The target is coenzyme PQQ synthesis protein D (PqqD) from Spirochaetota, possibly a single domain of it. The site is a run of β-strands and their connecting loops near the start of the chain, and the binder is an antibody Fv with a heavy and a light chain.

Target sequence: MIKLHSGLGLSEIDGETVILDSRSGRYYALNGTGSRMLALVLEKGSVAAMLEAMSAEYDVPEDVLAKDWDTLRKELSSRNLLESGA

Starting Fv: VH: QVQLQQSGPELVKPGVSVKISCKASGYTFADYLLYWVKQRPGQGLEWIGWILASFGLIKYNEKFKGKATLTADTSSSTASMQLSSLTSEDSAVYFCARSRNLSLDYWGQGTSVTVSS VL: DIVLTQSPASLAVSLGQRATISCRASESVYFNGYNRLNWYQQKPGQPPKLLIYRASTLQSGIPARFSGSGSRTDFTLTINPVEADDVATYYCQQGTFEEATFGSGTKLEIK

Folding the sequences together gives this model.
């Protein structure tokens, strides 16, 4: 299950997500696709359910979206934005 | 130590444009919002907009859309604001400020812009 | 559009006494466990200086005689005791991703 650290604040600005990490005071941004992936995976509680929804919405194969998700997940993890066990 | 060094005073004629710079040092410039704030003589503070340089994301106060244009150069850790079509209403001190945890914890020294008729 | 209303517009206080400055927001500034209300001090010819963030957290290097309180829409900056170095204009400010609205300011003088 994917879960963000509780110390994060999120806001949507022009279709993009700005993330504040209150632990460091630093900011990050995600583009529109990454924002949508993150919102769906958190809403649905499952990567598989997010990929299915994204594939239907964007008319893109799930295996392509899975690669995009893996890239995003690694970026979030490298910044310590995910909770342990995610 | 965090520092924001702004460019020097500007005396300009109505109708032209001016570009103000803000050079950051002592922190990771690209990872913090960089705000611009206007203060007319003897008046309060009015935010203009912010830029997040790592992503090129910009948010403007609606009042300043079309007046101000924000840019940033991460290689030189420099933010810039261009003010266009200047009038006497644009005569003010302009500050850049770093946002950390949604508070403006470090400020530049200010750049005075005077629009003379 | 949030409006921050400061009162009073100016305040004269004797050295050693307490100064109290009010900031009222037109809508709640409470978000995700924090009141997003900051206080700044500005002396003539200088940039503003952050005093307090998240309504009540003292910024590093700021004397403990400054304190902040309040929640949601009603906030107070307290200076106790007032010293000569405190002559300045004080601003409250709402810090969000969407807006960074400042109050109109309160000028503190020594009487």
């Amino acid at each position: 299950m994917i879960k963000l650290h509780s110390g994060l604040g999120l806001s949507e600005i022009d279709g993009e997500t700005v993330i504040l990490d209150s632990r460091s005071g630093r900011y990050y941004a995600l583009n529109g696709t990454g924002s949508r992936m993150l919102a769906l995976v958190l809403e649905k509680g499952s990567v598989a359910a997010m990929l299915e929804a994204m594939s239907a919405e964007y008319d893109v194969p799930e295996d392509v979206l899975a690669k995009d998700w893996d890239t995003l997940r690694k970026e979030l993890s490298s910044r310590n934005l995910l909770e342990s066990g995610a | 130590q965090v520092q924001l060094q702004q460019s020097g005073p500007e005396l300009v004629k109505p109708g032209v444009s001016v570009k103000i710079s803000c050079k950051a040092s002592g922190y990771t410039f690209a990872d913090y919002l960089l705000y611009w704030v206007k203060q007319r003589p003897g008046q309060g503070l009015e935010w203009i907009g912010w830029i997040l340089a790592s992503f090129g994301l910009i948010k403007y106060n609606e009042k300043f859309k079309g007046k101000a244009t924000l840019t940033a150069d991460t290689s030189s850790s420099t933010a810039s604001m261009q003010l266009s079509s200047l009038t006497s209403e644009d005569s003010a001190v302009y500050f850049c400020a770093r946002s950390r945890n949604l508070s403006l914890d470090y400020w530049g020294q200010g750049t005075s812009v005077t629009v003379s008729s | 559009d949030i409006v921050l209303t400061q009162s009073p517009a100016s305040l004269a206080v004797s050295l050693g006494q307490r100064a109290t400055i009010s900031c009222r927001a037109s809508e709640s500034v409470y978000f995700n466990g924090y009141n997003r209300l900051n206080w700044y001090q500005q002396k003539p010819g200088q940039p503003p200086k952050l005093l307090i963030y998240r309504a009540s957290t003292l910024q590093s290097g700021i004397p403990a005689r400054f304190s902040g309180s309040g929640s949601r829409t009603d906030f107070t900056l307290t200076i106790n005791p007032v010293e000569a170095d405190d002559v300045a204009t004080y601003y409250c400010q709402q810090g969000t991703f969407e807006e960074a609205t400042f109050g109109s300011g309160t000028k503190l003088e020594i009487k």

Residues are numbered sequentially along each chain. Binder residues are marked heavy or light, and unmarked ones belong to the target. Nothing here was measured: every structure and outcome comes from a structure prediction model.

At the start, heavy L33, L52, S99 and L102 gather around the target's Y27, and heavy D31 forms a salt bridge with R26. Light F97 lies across S11, V18, L20 and Y27. Each design is made from, and compared with, the best one so far, called the template.

The first design combines heavy F55→W + heavy N101→Y + light N32→M, and the model finds it far less likely to bind. In the template, heavy F55 rests on A29, while the asparagines hydrogen-bond to the backbone at S22 (heavy) and L8 (light). All three replacements add bulk, but the model cannot place this variant reliably, so no one of them can be blamed.

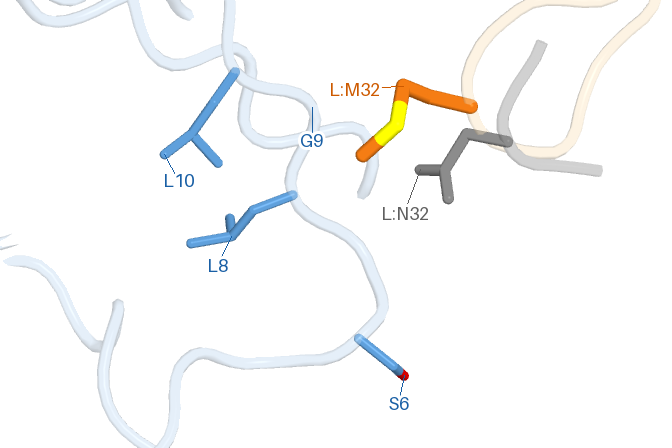
Light N32→M, overlaid on the template's pose near S6, L8, G9 and L10, with the old side chain gray, the new one orange and target residues blue, as in all close-ups. The close-ups each come from a single predicted structure, whose polar contacts are dashed; the text follows the consensus of the predictions, so the two can differ.

With light N32→G alone, predicted binding becomes far more likely. The hydrogen bond to L8 goes, and the glycine only grazes L8, G9 and S22. Yet neighboring light F31 now settles against G9 and L10, and heavy L57 reaches I13. Removing the side chain may give CDR-L1 the room or flexibility to fit the strand better. This becomes the template.

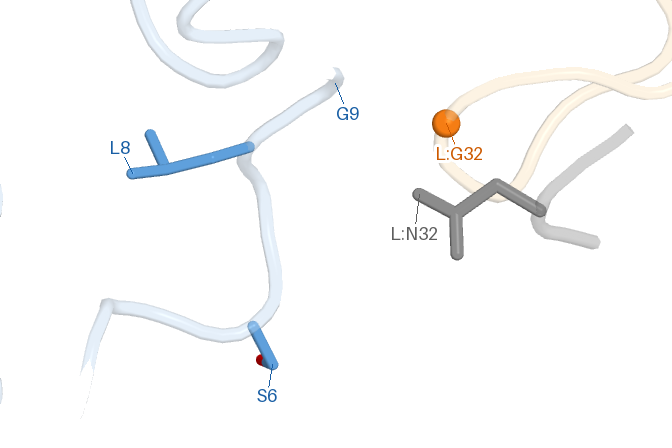
Light N32→G beside S6, L8 and G9.

Heavy L33→M + heavy L52→F + light F31→M lowers the modelled chance of binding. Heavy M33 stays on Y27, and heavy F52 spreads from Y27 to V18 and Y28. However, light M31 gives up most of the ring's contact with G9 and L10, and heavy D31 and Y32 lose hydrogen bonds to Y27 and R26. The extra packing may come at the cost of CDR-H1's alignment.

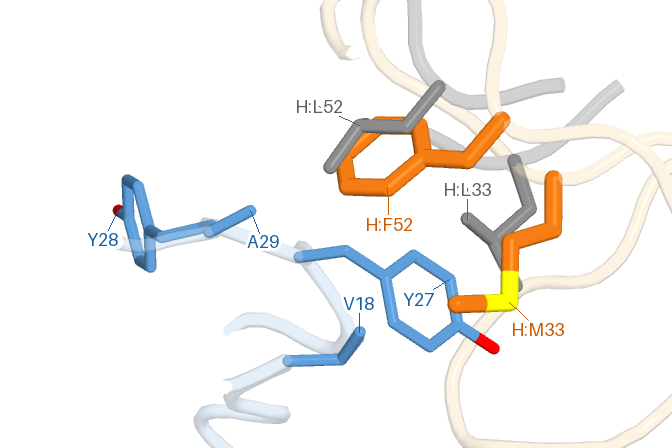
Heavy L52→F and heavy L33→M with V18, Y27, Y28 and A29.

Light G32→L + light R36→D + light F97→V gives a design much less likely to bind, by the model. Light L32 touches L8 and G9, but light F31 comes off G9 and L10. Light D36 does not keep the arginine's hydrogen bond to S22, and the short light V97 picks up I13 while losing L20 and Y27. Any of these losses could matter.

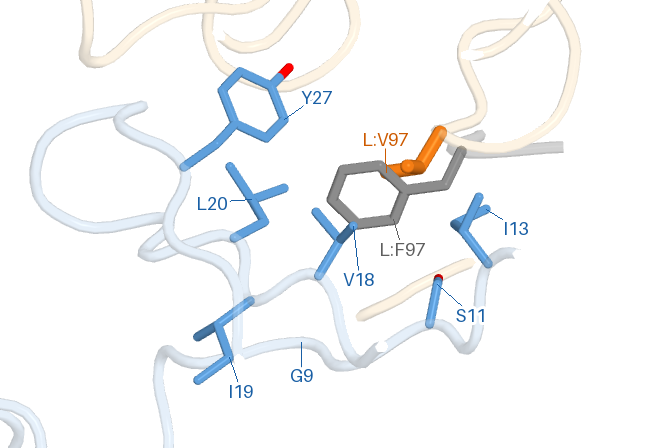
Light F97→V among S11, I13, V18, L20 and Y27.

Light F31→W leaves the prediction about where it was. Tryptophan covers G9 and L10 as phenylalanine does, and light F97 adds a contact with I19. The larger ring seems to fit without offering a clear advantage, so the template stands.

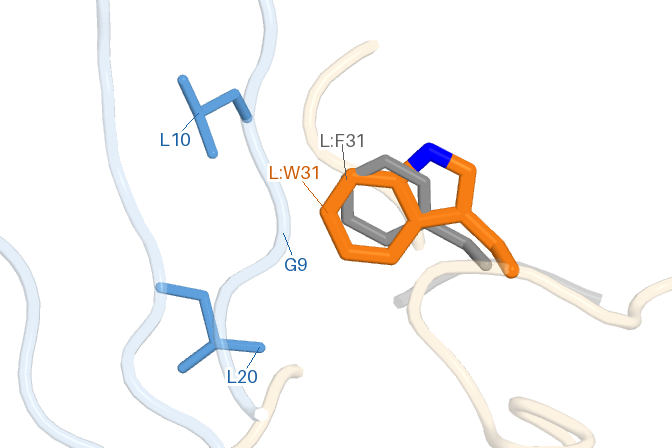
Light F31→W near G9, L10 and L20.

After light R36→T, the model rates binding as less likely. Arginine hydrogen-bonds to S22, and threonine is probably too short to get there. Heavy N101 also lets go of S22, and heavy Y32 loses its hydrogen bond to R26, suggesting that the arginine helps steady more than its own contact.

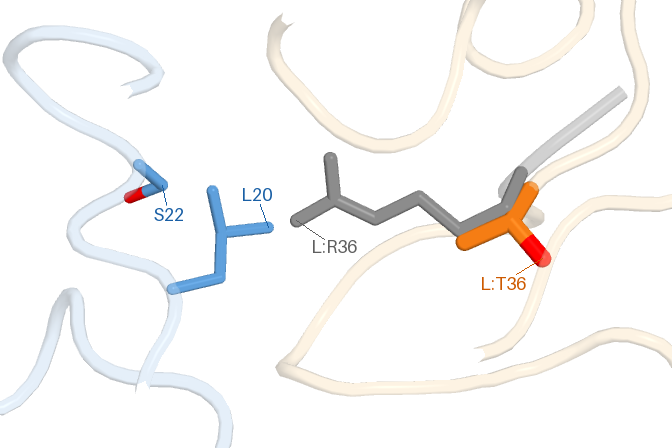
Light R36→T with L20 and S22.

Heavy D31→F makes binding neither more nor less likely in the model. The salt bridge with R26 gives way to ring packing against R26 and Y28, while the backbone hydrogen bond with Y27 survives. The charge pair is apparently replaceable here, though the template keeps its aspartate.

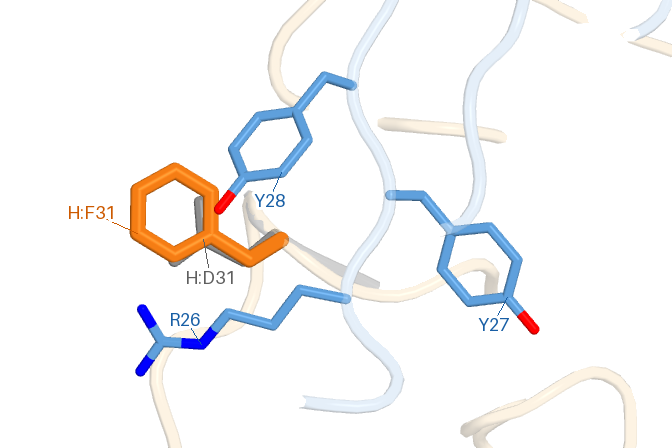
Heavy D31→F beside R26, Y27 and Y28.

The modelled outlook for light F31→L is much the same as the template's. Leucine keeps G9 but not L10, which light F97 now touches instead. Heavy W50 gains V18, and heavy Y32 drops its hydrogen bond to R26. An aromatic ring does not seem essential at light 31, and the template is unchanged.

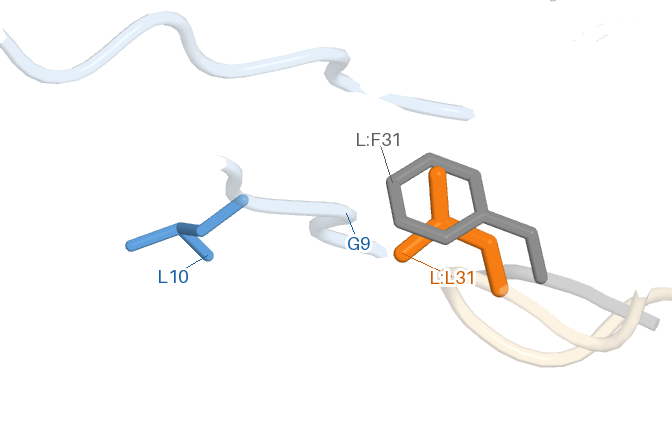
Light F31→L next to G9 and L10.

Heavy N101→D + light F31→W + light G95→S is more likely to bind, according to the model. Like the asparagine, heavy D101 sits against S22 and G25 and pairs with the G25 backbone. It now hydrogen-bonds to S22 itself, where the asparagine bonded to that residue's backbone, and its own backbone bonds to Y27. Light W31 rests on G9, and light 95 has no lasting target contact before or after.

Elsewhere, light F97 gains I19, while heavy L102 stops packing against Y27. A carboxylate is a good partner for a serine hydroxyl, and the tryptophan made little difference alone, so the aspartate is a plausible contributor, though it is not isolated. All three replacements enter the template.

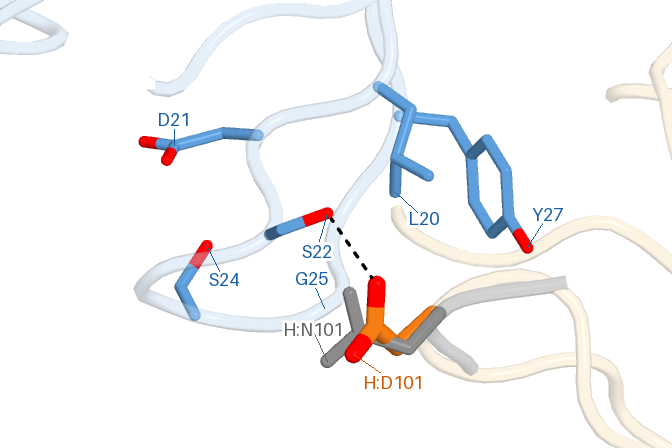
Heavy N101→D with D21, S22, S24, G25 and Y27.

For light Y34→F, the model sees no real change in the likelihood of binding. Both rings lean on S22, so the hydroxyl appears to add little. The template retains tyrosine.

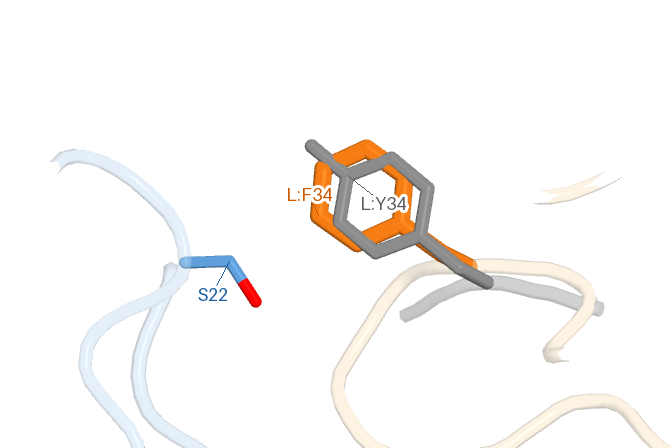
Light Y34→F against S22.

Next comes heavy Y32→D + heavy F55→E + light E98→Y, which is predicted to be far less likely to bind. In the template, heavy Y32 packs and hydrogen-bonds with R26, heavy F55 covers E16, A29, L30 and N31, and light E98 bonds to S11. A glutamate near E16 could be repelled, but with no trustworthy pose for the variant, that remains a guess.

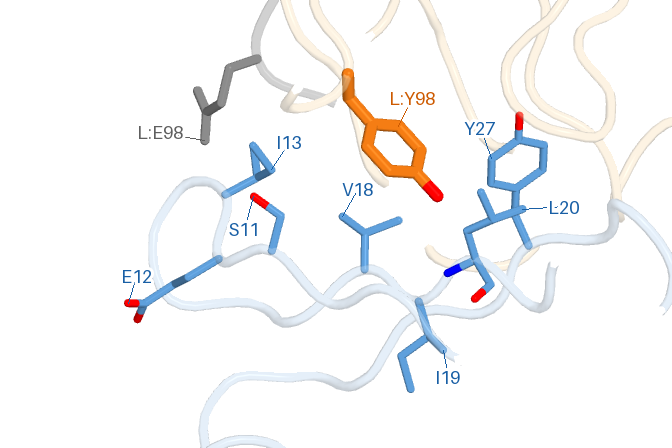
Light E98→Y, overlaid on the template's pose near S11, E12, I13 and V18.

The modelled likelihood of binding falls steeply with heavy Y32→L + heavy L57→V + heavy L102→V. Heavy L32 touches R26 and Y27 but cannot supply tyrosine's hydrogen bond. Heavy V57 keeps I13 and loses V18, while heavy V102 preserves the leucine's contacts. Heavy D31 also loses its backbone bond with Y27, and heavy F55 shifts from E16 and L30 toward Y28. Together, the smaller side chains may let the heavy chain slip.

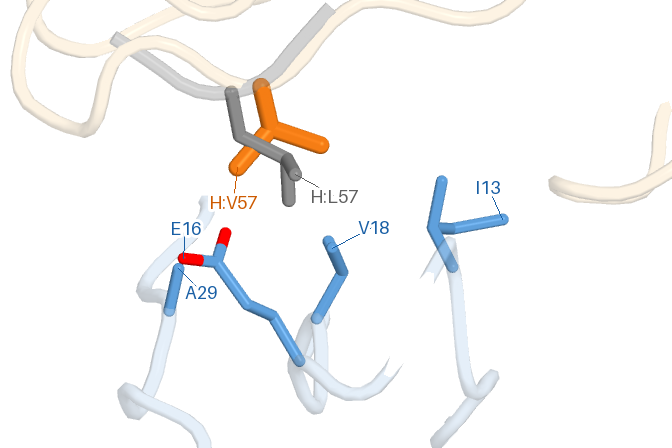
Heavy L57→V with I13, E16, V18 and A29.

Heavy F55→Y + heavy D101→Y + light G32→T is far less likely to bind, by the model, which finds no dependable placement for it. The replacements add a hydroxyl to the ring over A29, put a ring in place of the aspartate at S22, and give light 32 a branched side chain near G9. This design cannot separate their effects.

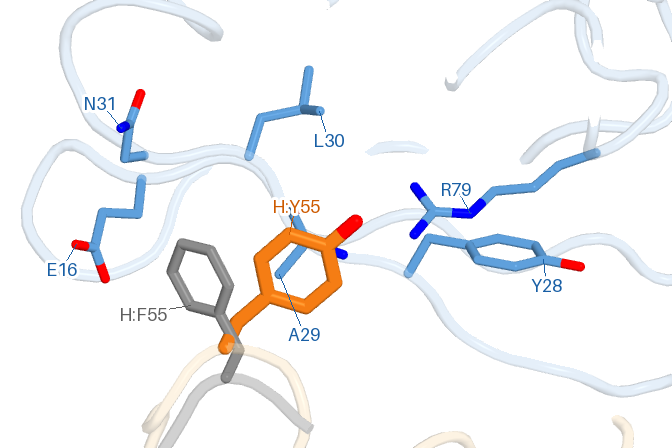
Heavy F55→Y, overlaid on the template's pose near E16, A29, L30 and N31.

On its own, heavy D101→Y also makes predicted binding far less likely. Tyrosine lies along S22, S24 and G25, keeps the backbone pairing with G25 and bonds to the R23 backbone. It loses the hydrogen bonds to S22 and Y27, and heavy D31 and S99 no longer pack against R26 and Y27, respectively. This loop seems to prefer a compact polar partner, which may also help explain both earlier designs carrying this tyrosine.

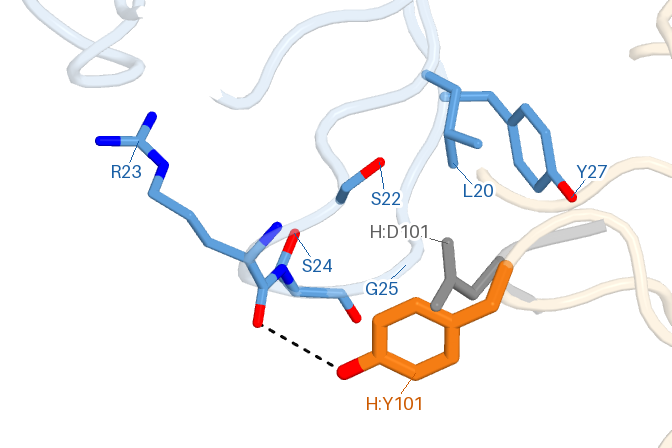
Heavy D101→Y along S22, R23, S24, G25 and Y27.

Adding a hydroxyl through light F97→Y leaves the Fv less likely to bind in the model. The ring gains I13 and a hydrogen bond to the L20 backbone, but no longer packs against I19 or L20. Heavy L57 loses V18, and heavy D101 loosens at G25. Satisfying a polar group in this greasy patch probably pulls the ring out of its better position.

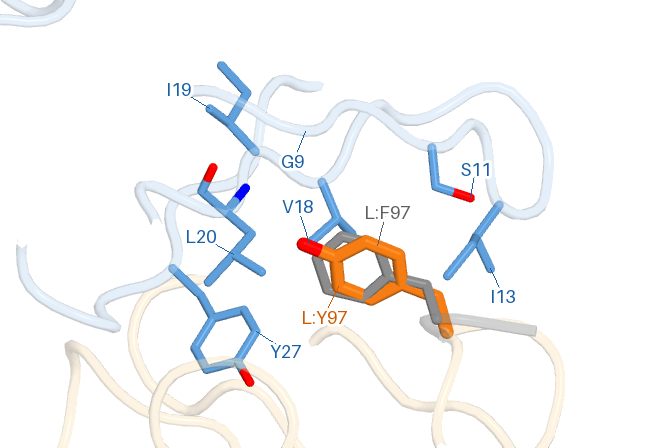
Light F97→Y among S11, I13, V18, I19, L20 and Y27.

Heavy L33→N reduces the computed chance of binding. Both side chains touch Y27, and the only other shift is that heavy Y32 takes over packing on G25 from heavy D101. The contacts explain little, though a polar amide may suit the tyrosine ring less well than leucine does.

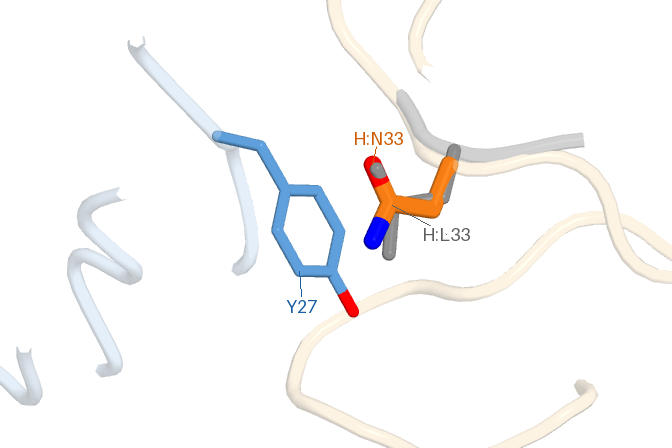
Heavy L33→N beside Y27.

With heavy S99→Y + light W31→F + light F97→L, the model judges binding far less likely and cannot settle on a pose. Phenylalanine at light 31 served in earlier templates, so suspicion falls on the other two. A large ring replaces the serine that hydrogen-bonds to Y27, and leucine replaces the ring spanning V18, I19, L20 and Y27. Neither is tested alone.

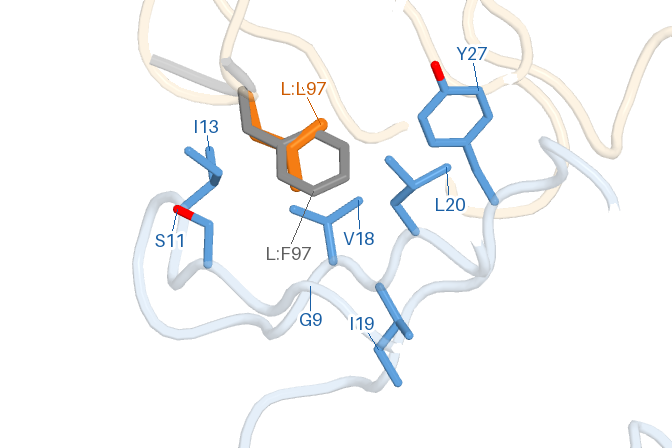
Light F97→L, overlaid on the template's pose near S11, V18, I19, L20 and Y27.

Heavy R100→S is about as likely to bind as the template, by the model. Arginine bonds to the S24 backbone and lies on G25, whereas serine only skims S24, G25 and Y27. Light E98 also loses its bond to S11, and heavy L57 its contact with V18. The contacts do not show why these losses cost so little, and the arginine stays.

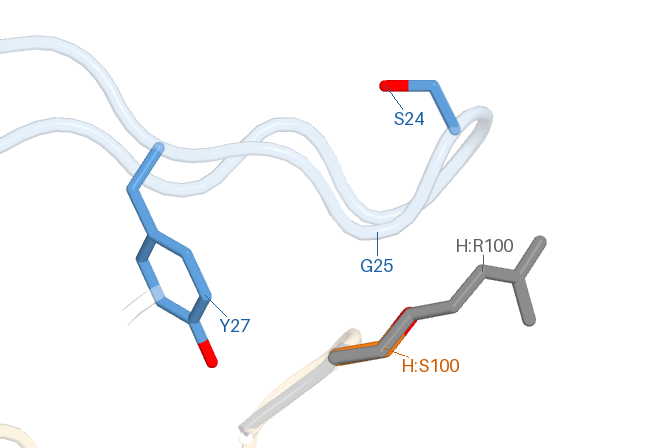
Heavy R100→S near S24, G25 and Y27.

The best design overall carries heavy N101→D + light F31→W + light N32→G + light G95→S. The model is confident in its interface and finds it far more likely to bind than the starting Fv.

Final Fv: VH: QVQLQQSGPELVKPGVSVKISCKASGYTFADYLLYWVKQRPGQGLEWIGWILASFGLIKYNEKFKGKATLTADTSSSTASMQLSSLTSEDSAVYFCARSRDLSLDYWGQGTSVTVSS VL: DIVLTQSPASLAVSLGQRATISCRASESVYWGGYNRLNWYQQKPGQPPKLLIYRASTLQSGIPARFSGSGSRTDFTLTINPVEADDVATYYCQQSTFEEATFGSGTKLEIK

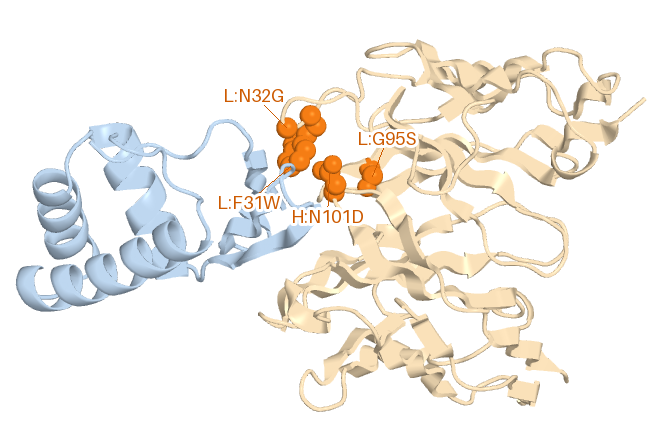
The final complex, with the target pale blue, the binder pale orange and side chains that differ from the start as orange spheres.

For this target, the predictions favor nonpolar cover for I13, V18, L20 and Y27, with phenylalanine at light 97 and leucine at heavy 33. At the S22 loop they favor polar partners: a compact aspartate at heavy 101 and a long arginine at light 36. Beside G9, they favor glycine at light 32, next to a phenylalanine, tryptophan or leucine at light 31. Heavy Y32, F55, L57 and S99 also line the interface and look worth keeping, although they were only changed in combinations.

Heavy 31, heavy 100 and light 34 each tolerate the replacement tried. The things to avoid, by the model, are tyrosine at heavy 101 or light 97, a polar amide at heavy 33, a short side chain at light 36 and probably any added bulk at light 32.